# Fitting a minibinder to the tail of VapC

A glutamate sits near the end of the last helix of VapC, a ribonuclease from Pseudomonadota. Just beyond it, the chain turns into a short strand with backbone available for pairing. Our 94-residue minibinder addresses both features.

Target sequence: MILVDTSVWINHMRASLPALNAQLEARNVLCHEMVIGELACGNLAARDTALRDLIALPVAATVRPKDLLQLIEGRRLMGRGIRYVDANLLGSTLAREGTTLWTHDKRLQDIAIELGIAHLEGEGV

Starting binder sequence: SAAEERRRFADEVAERLRRNLPGVLVVVDPDDDPPVVQFFVPNSDDEESRAAARRVAHEILRLQRERGIEGVSLVVRSSRAYAEAARELAEAAA

Predicted starting complex, target first:
């Protein structure tokens, strides 16, 4: 399964991403509660439809704050320029065997590569 | 066709990974459509190995963009997944 972060969803909503559509059709996409929350706090064009479609996806479990702090310390994620939501996405991905994280944020992407949980797409020219 | 081009690119990526990352295990399932290239990084706790994996992954993404090839996914797998995959391959060879 592929956990898709906020940055990828935003880019998809601006200009449909063929790679994301393919993964959605294959039923390989997980959503995260915090990503839904971030998108809902934003300015969504087709708000009711977008939120309905996101909520209908399989949802990855969030990481409790205590467990997330342990992950941040154990994997030395501090000072890497990532947000609390980003760290939670990493934790949710690690907690689910066979799951990878897809992000367009370079800092989060590099961490996901280092942890061996990155899903990477070369978006077209 | 675009499907044939994606398959050839996936095979090229797998060869590049094997050449540039000593000890890497690369898996390309011929039944995956669109193609997925998985690579398993041994000793992912080692900084040199992490840096090499980042460098090669970014080079592959750049090449994919330059050629305009869509629909080939690159998946980086953990040291734990490496140990499991390596054991399975050793058992199959016995």
């Amino acid at each position: 399964m592929i956990l898709v972060d906020t940055s990828v969803w935003i880019n998809h909503m601006r200009a449909s991403l063929p790679a994301l559509n393919a993964q959605l059709e294959a039923r390989n996409v997980l959503c995260h509660e915090m990503v839904i929350g971030e998108l809902a706090c934003g300015n969504l064009a087709a708000r009711d439809t977008a939120l309905r479609d996101l909520i209908a996806l399989p949802v990855a479990a969030t990481v409790r704050p205590k467990d997330l702090l342990q992950l941040i310390e154990g994997r030395r994620l501090m000072g890497r320029g990532i947000r609390y939501v980003d760290a939670n996405l990493l934790g949710s991905t690690l907690a689910r065997e066979g799951t990878t994280l897809w992000t367009h944020d370079k800092r989060l992407q590099d961490i996901a590569i280092e942890l061996g949980i990155a899903h990477l797409e070369g978006e077209g020219v | 066709s675009a499907a044939e081009e994606r398959r050839r690119f996936a095979d090229e990526v797998a060869e590049r990974l094997r050449r540039n990352l000593p000890g890497v295990l690369v898996v390309v399932d011929p039944d995956d459509d669109p193609p997925v290239v998985q690579f398993f990084v041994p000793n992912s706790d080692d900084e040199e190995s992490r840096a090499a994996a980042r460098r090669v992954a970014h080079e592959i993404l750049r090449l994919q963009r330059e050629r305009g090839i869509e629909g080939v996914s690159l998946v980086v797998r953990s040291s734990r997944a490496y140990a499991e995959a390596a054991r399975e391959l050793a058992e199959a060879a016995a």

That glutamate is the target's E114. The binder's second helix lies across it, while the binder's third strand pairs with the target's I117, A118 and L120. All structures and binding effects here are computed, not measured. Each variant is built on the best design so far, called the template, and edits always refer to binder residues.

## 1. L74→F

Does predicted binding drop with L74→F? Yes, it drops. In the third strand, L74 pairs its backbone with the target's L120 and rests against that side chain. With phenylalanine, no reliable binding arrangement emerges, perhaps because the ring is too bulky.

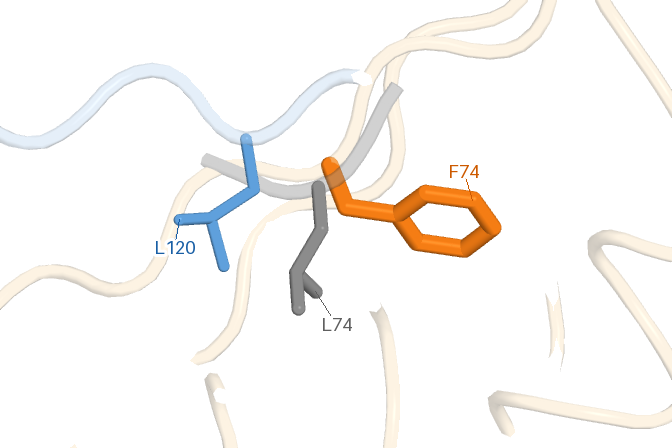
L74→F beside the target's L120, with the old side chain gray, the new one orange and target residues blue. Only one of the repeated predictions is pictured each time, with dashes for its possible hydrogen bonds; the discussion ignores those that don't recur across predictions.

## 2. R65→Y and V76→A

Is a colleague right to expect poorer binding from R65→Y with V76→A? No, predicted binding is comparable, so the template stays. R65, in the second helix, only grazes the target's tail, and tyrosine makes no lasting contact. In the strand, A76 still touches the target's I113 but loses backbone pairing with I117. The binder shifts, giving up R54's salt bridge to the target's E114 and H58's hydrogen bond to D110. New contact between its F39 and the target's L120 may compensate.

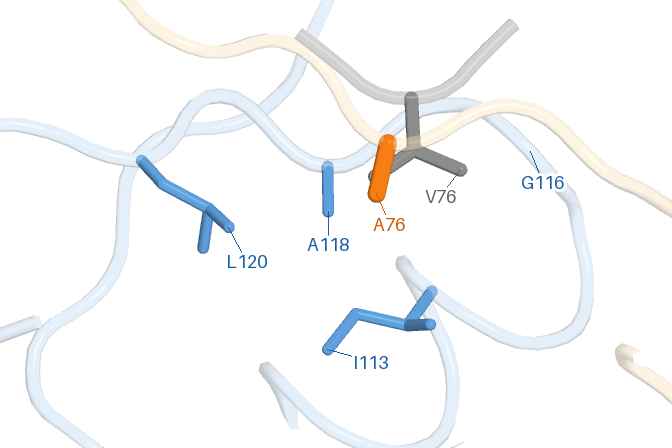
V76→A with the target's I113, G116, A118 and L120.

## 3. V75→N

Is V75→N a good idea or a bad one? Neither, really: computed binding holds steady. This strand position goes from brushing the target to hydrogen bonding with its H119. The bond may only repay the cost of pulling water off the amide. Valine stays.

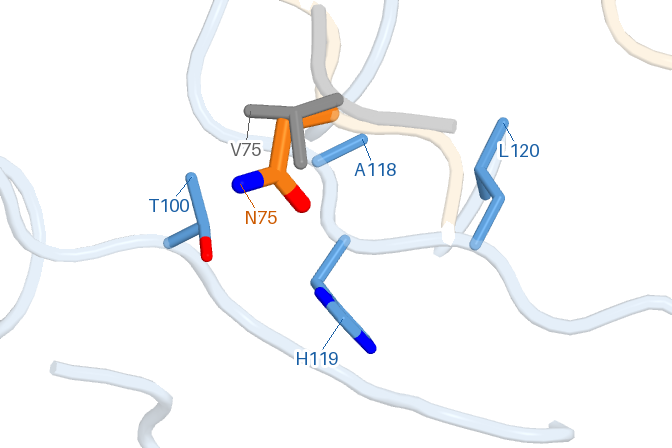
V75→N near the target's T100, A118, H119 and L120.

## 4. S78→G

Does S78→G weaken or strengthen the modelled association? It strengthens it, and G78 enters the template. Just past the strand, serine makes a backbone hydrogen bond with the target's G116, which glycine only skims. The contacts don't explain the gain, though a more flexible loop might.

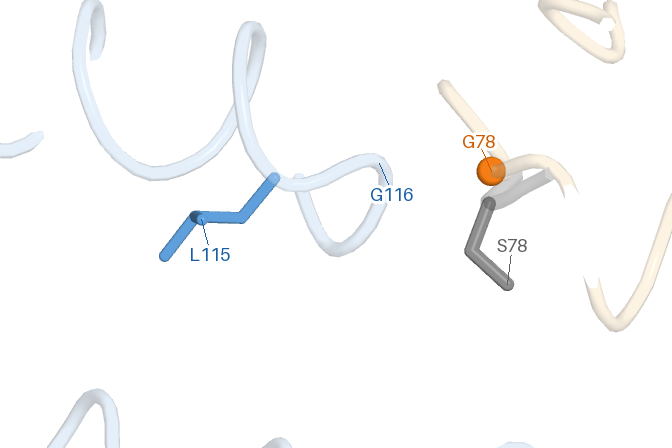
S78→G next to the target's L115 and G116.

## 5. L61→F and L74→I

Would you keep L61→F with L74→I? Drop the pair, since predicted binding suffers badly. Helix residue L61 and strand residue L74 both lean on the target's L120, and the variant finds no dependable placement. Reshaping both may spoil a snug fit, but neither edit can be singled out.

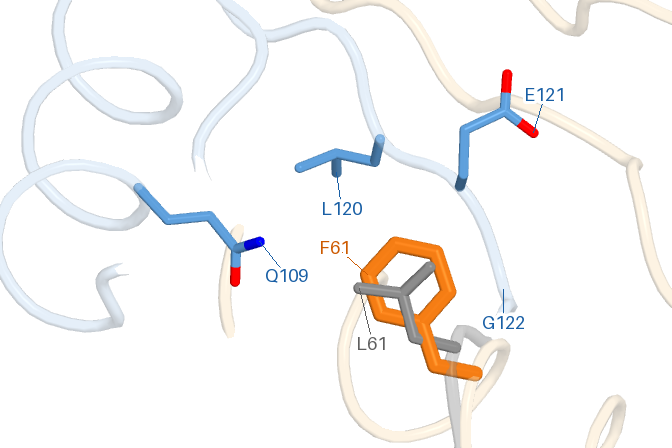
L61→F, with the variant laid onto the earlier pose, near the target's Q109, L120, E121 and G122.

## 6. S44→N

Which is predicted to bind more strongly, S44→N or the template? The variant, by a wide margin, so it becomes the template. Serine in this loop hardly reaches the target's E114. The longer asparagine hydrogen bonds to the backbone of E114 and L115, probably capping the free carbonyls at the helix end. The binder's E70 also meets the target's G124.

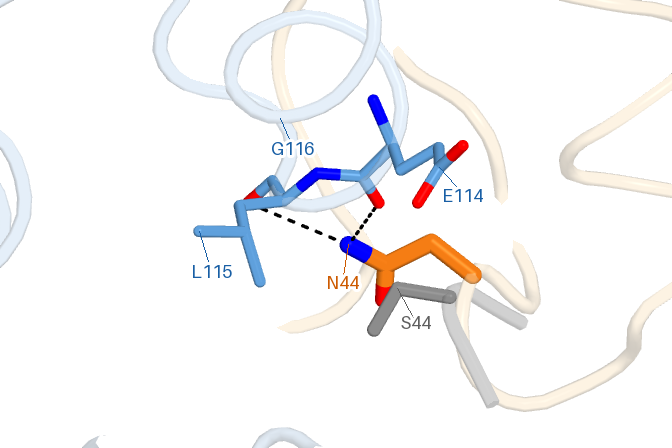
S44→N by the target's E114, L115 and G116.

## 7. H58→E

Does modelled binding fall with H58→E? Yes, steeply. From the second helix, H58 hydrogen bonds to the target's D110. Glutamate gains a salt bridge with the target's K106 but puts a negative charge beside D110, and that repulsion likely outweighs the gain.

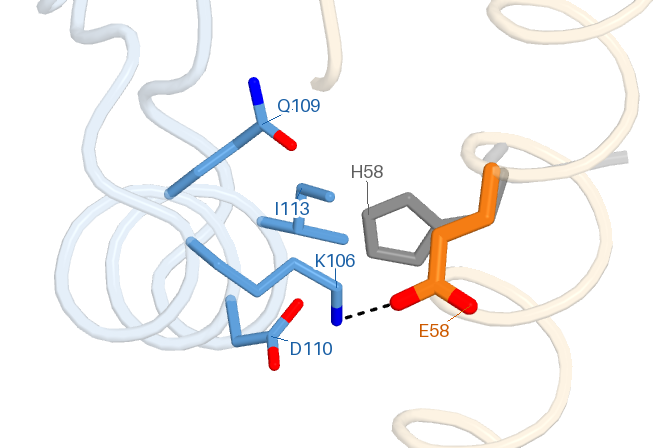
H58→E among the target's K106, Q109, D110 and I113.

## 8. R54→H

Is it true that R54→H should bind more poorly than the template? Yes, the prediction is much poorer. R54, a helical turn before H58, lies across the target's D110, I113 and E114 and forms a salt bridge with E114. Histidine hydrogen bonds to D110 but loses E114, apparently lacking the reach and charge. The binder's N44 also releases the target's L115.

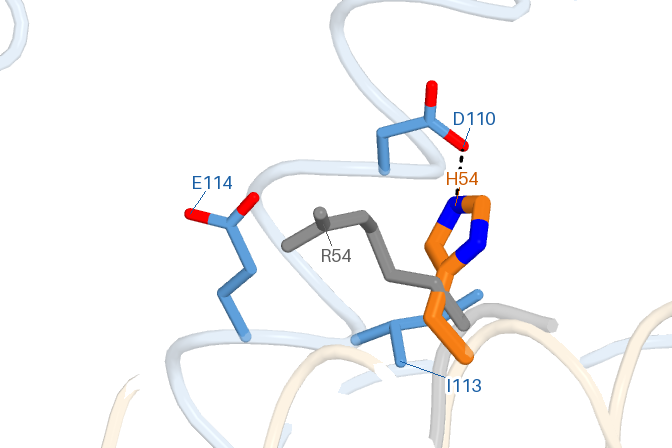
R54→H facing the target's D110, I113 and E114.

## 9. G68→I

How about G68→I, good idea or bad? Bad, as predicted affinity plunges. This loop glycine scarcely meets the target's V125, whereas isoleucine presses against G122 and bonds backbone to backbone with E123. However, the binder moves and N44 loses its hold on the target's helix end, which seems a poor trade.

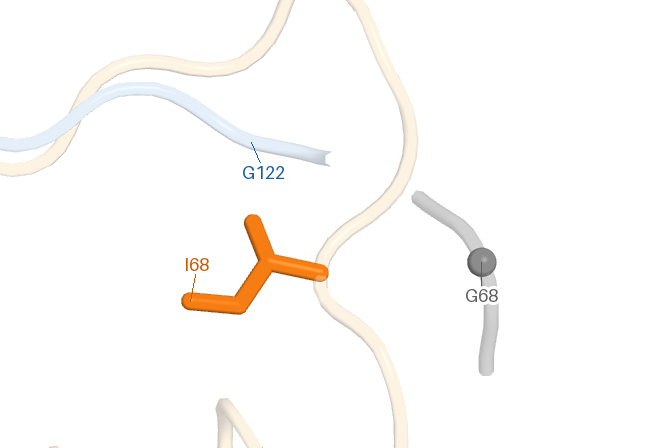
G68→I near the target's G122, with the old binder laid onto the new pose.

## 10. N44→H

Is the computed association weaker or stronger with N44→H? Far weaker. Histidine rests against the target's L115 without asparagine's hydrogen bonds to the E114 and L115 backbone. Since serine also misses them, the amide's length and geometry appear to matter more than polarity alone.

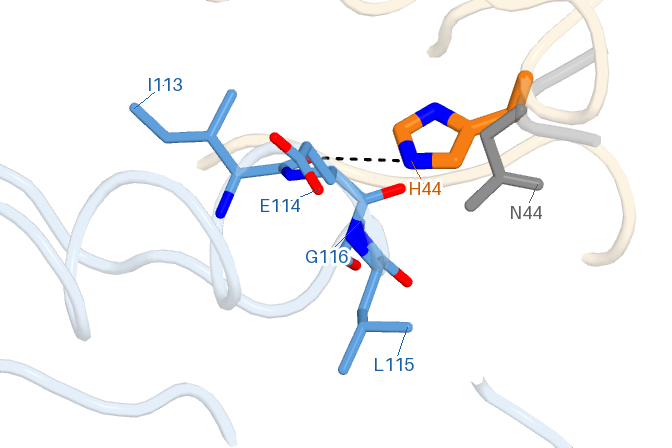
N44→H beside the target's I113, E114, L115 and G116.

## 11. V76→E

Should V76→E be kept or dropped? Dropped, because predicted binding suffers greatly. V76 nestles against the target's I113 and A118 in the paired strand, and glutamate leaves no convincing complex. Alanine is tolerated in variant 2, so burying a charge on this nonpolar patch is the likely problem.

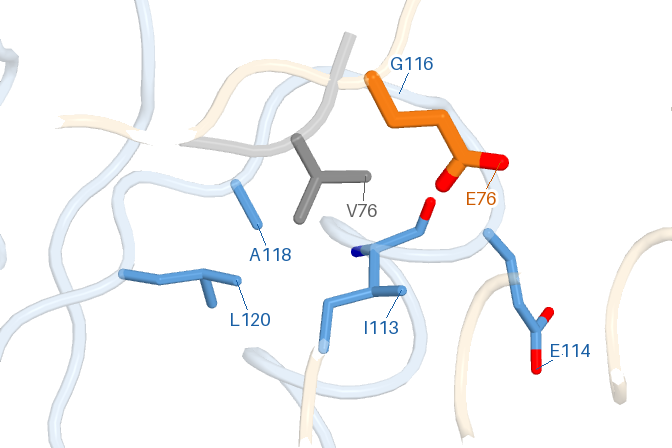
V76→E with the target's I113, E114, G116, A118 and L120.

## 12. L61→F and E84→K

How does L61→F with E84→K rank against the template? The template is predicted to bind far more strongly. Position 84, in the third helix, makes no persistent target contact either way. F61 leaves the target's L120 for G122 and E123, and the binder shifts, breaking R54's salt bridge. The ring is the natural suspect, though it is not tested alone.

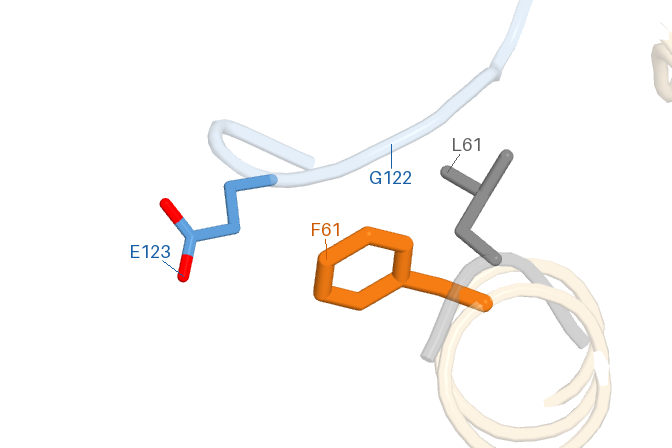
L61→F by the target's G122 and E123, with the old binder laid onto the new pose.

## 13. S73→D

Does S73→D lower predicted binding? Yes, sharply. In the third strand, serine hydrogen bonds to the target's E121, while aspartate bonds to H119 instead. A carboxylate cannot donate a hydrogen bond to E121 and would tend to repel it, which may explain the loss.

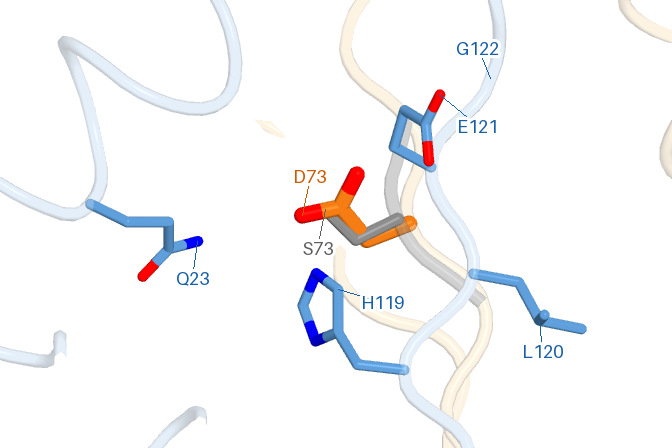
S73→D near the target's Q23, H119, L120, E121 and G122.

## 14. E47→P and A81→D

Would you agree that E47→P with A81→D is likely to bind more poorly? No, it is predicted to bind more strongly, and both edits join the template. Position 47, in the second helix, stays clear of the target, and D81, in the third, only brushes its G116. The binder's R80 gains a hydrogen bond to the backbone of the target's L94. The effect may be indirect, and neither edit can claim it alone.

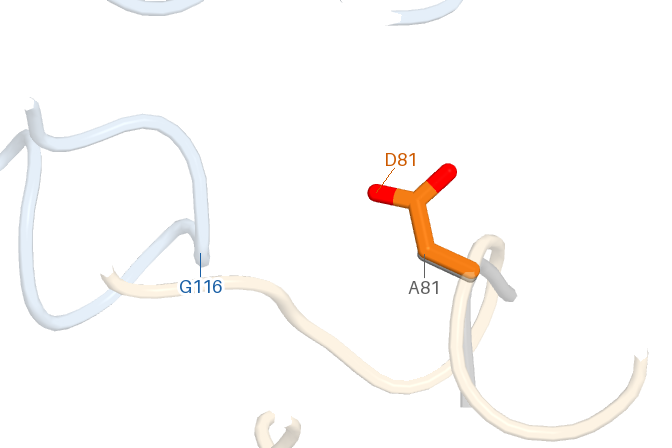
A81→D near the target's G116.

## 15. R80→L and D81→P

Is R80→L with D81→P a good move? No, computed affinity falls a long way. Both third-helix positions lose touch with the target, and N44 lets go of the target's L115. Leucine's side chain cannot replace arginine's hydrogen bond to the target's L94, and proline may distort the helix. Either could be responsible.

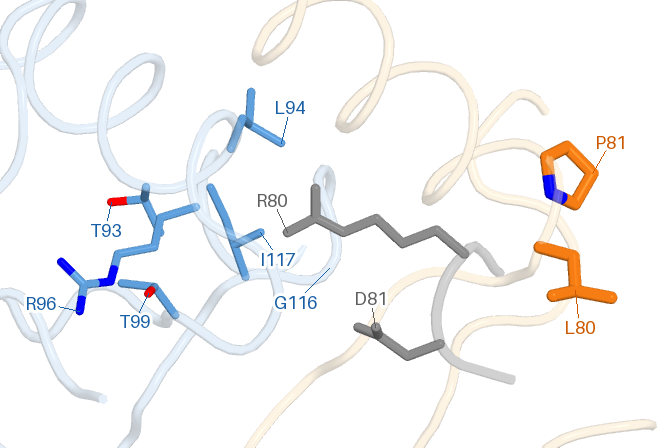
R80→L and D81→P near the target's L94, R96, G116 and I117.

## 16. L61→Y

Does L61→Y loosen or tighten the predicted association? It loosens it greatly. Like phenylalanine, tyrosine abandons the target's L120 for G122 and E123. It hydrogen bonds to E123, but the binder shifts and N44 trades its bonds with the E114 and L115 backbone for one with I113. This lone edit suggests that an aromatic ring fits poorly here.

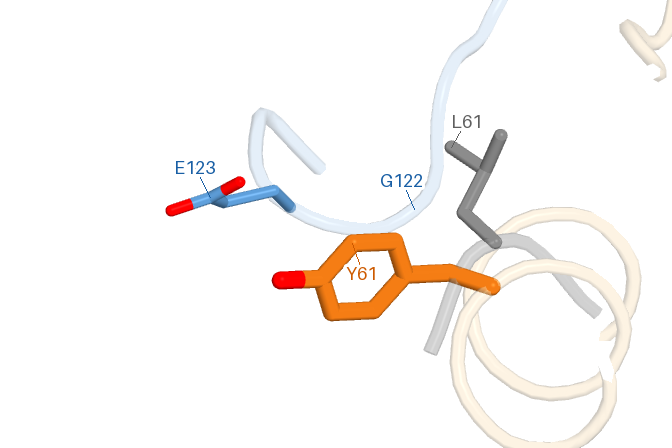
L61→Y by the target's G122 and E123, with the old binder laid onto the new pose.

## 17. A57→L and L74→Q

Are A57→L and L74→Q worth keeping? No, modelled binding is far worse. A57, in the second helix, lightly touches the target's I113 and L120, and L74 also meets L120. The variant yields no trustworthy arrangement. Crowding at 57, polarity at 74, or both could be the cause.

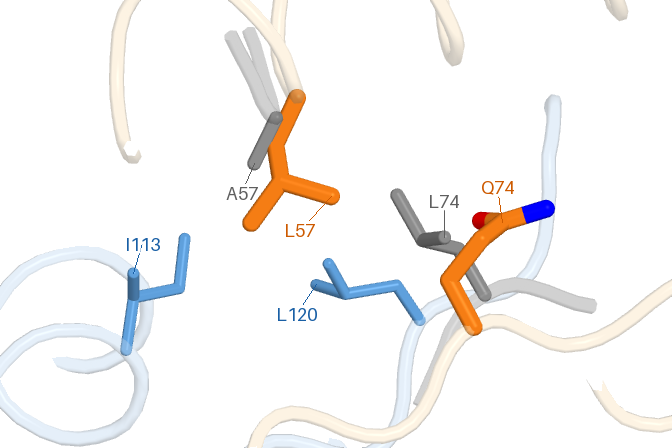
A57→L and L74→Q around the target's I113 and L120.

## 18. R50→L

Which comes out ahead in predicted binding, R50→L or the template? The template, by far. From the second helix, both side chains lie against the target's E114. With leucine, though, the binder's R54 loses close packing with E114 and N44 loses its bond to L115. Arginine's positive charge probably suits this acidic spot better.

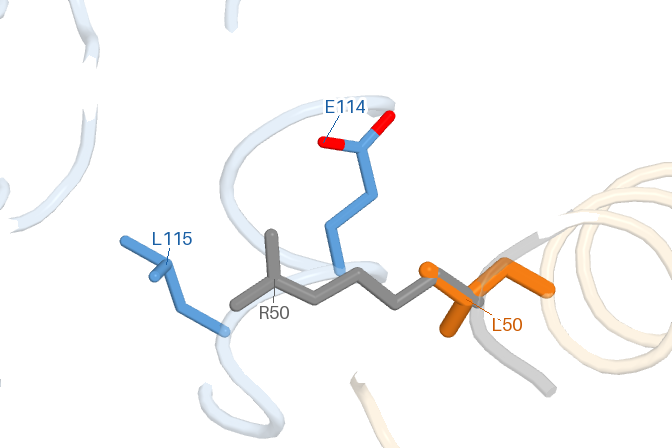
R50→L beside the target's E114 and L115.

## What this target wants

The best design carries S44→N, E47→P, S78→G and A81→D. It is predicted to bind far better than the starting design, with a confidently modelled interface.

Final binder sequence: SAAEERRRFADEVAERLRRNLPGVLVVVDPDDDPPVVQFFVPNNDDPESRAAARRVAHEILRLQRERGIEGVSLVVRGSRDYAEAARELAEAAA

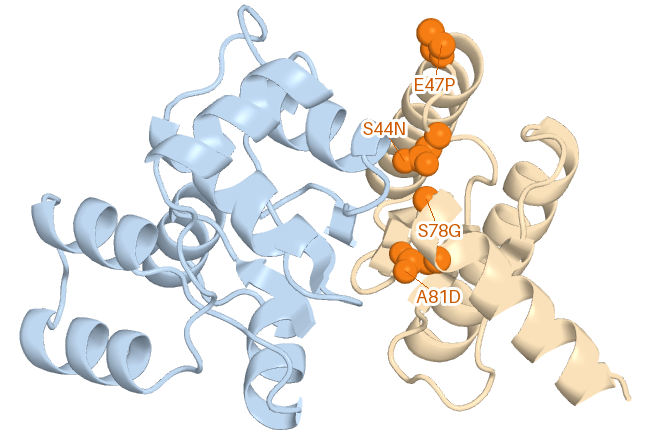
The final complex, with the target pale blue, the binder pale orange and side chains that differ from the start as orange spheres.

At the target's acidic helix, the predictions favor asparagine at binder position 44 for the backbone of E114 and L115, arginines at 50 and 54 against E114, and histidine at 58 for D110.

Along the target's strand, they favor modest nonpolar side chains: leucines at binder positions 61 and 74 around L120, and valine at 76 against I113 and A118. Serine at 73 suits the target's E121. Glycine is preferred to serine at 78, and the best design retains R80, which reaches the target's L94 backbone.

The predictions argue against aromatic rings at binder positions 61 and 74, acids at 58, 73 and 76, and isoleucine in place of G68. New contacts with the target's tail fare poorly when they come at the expense of the hold on its helix end.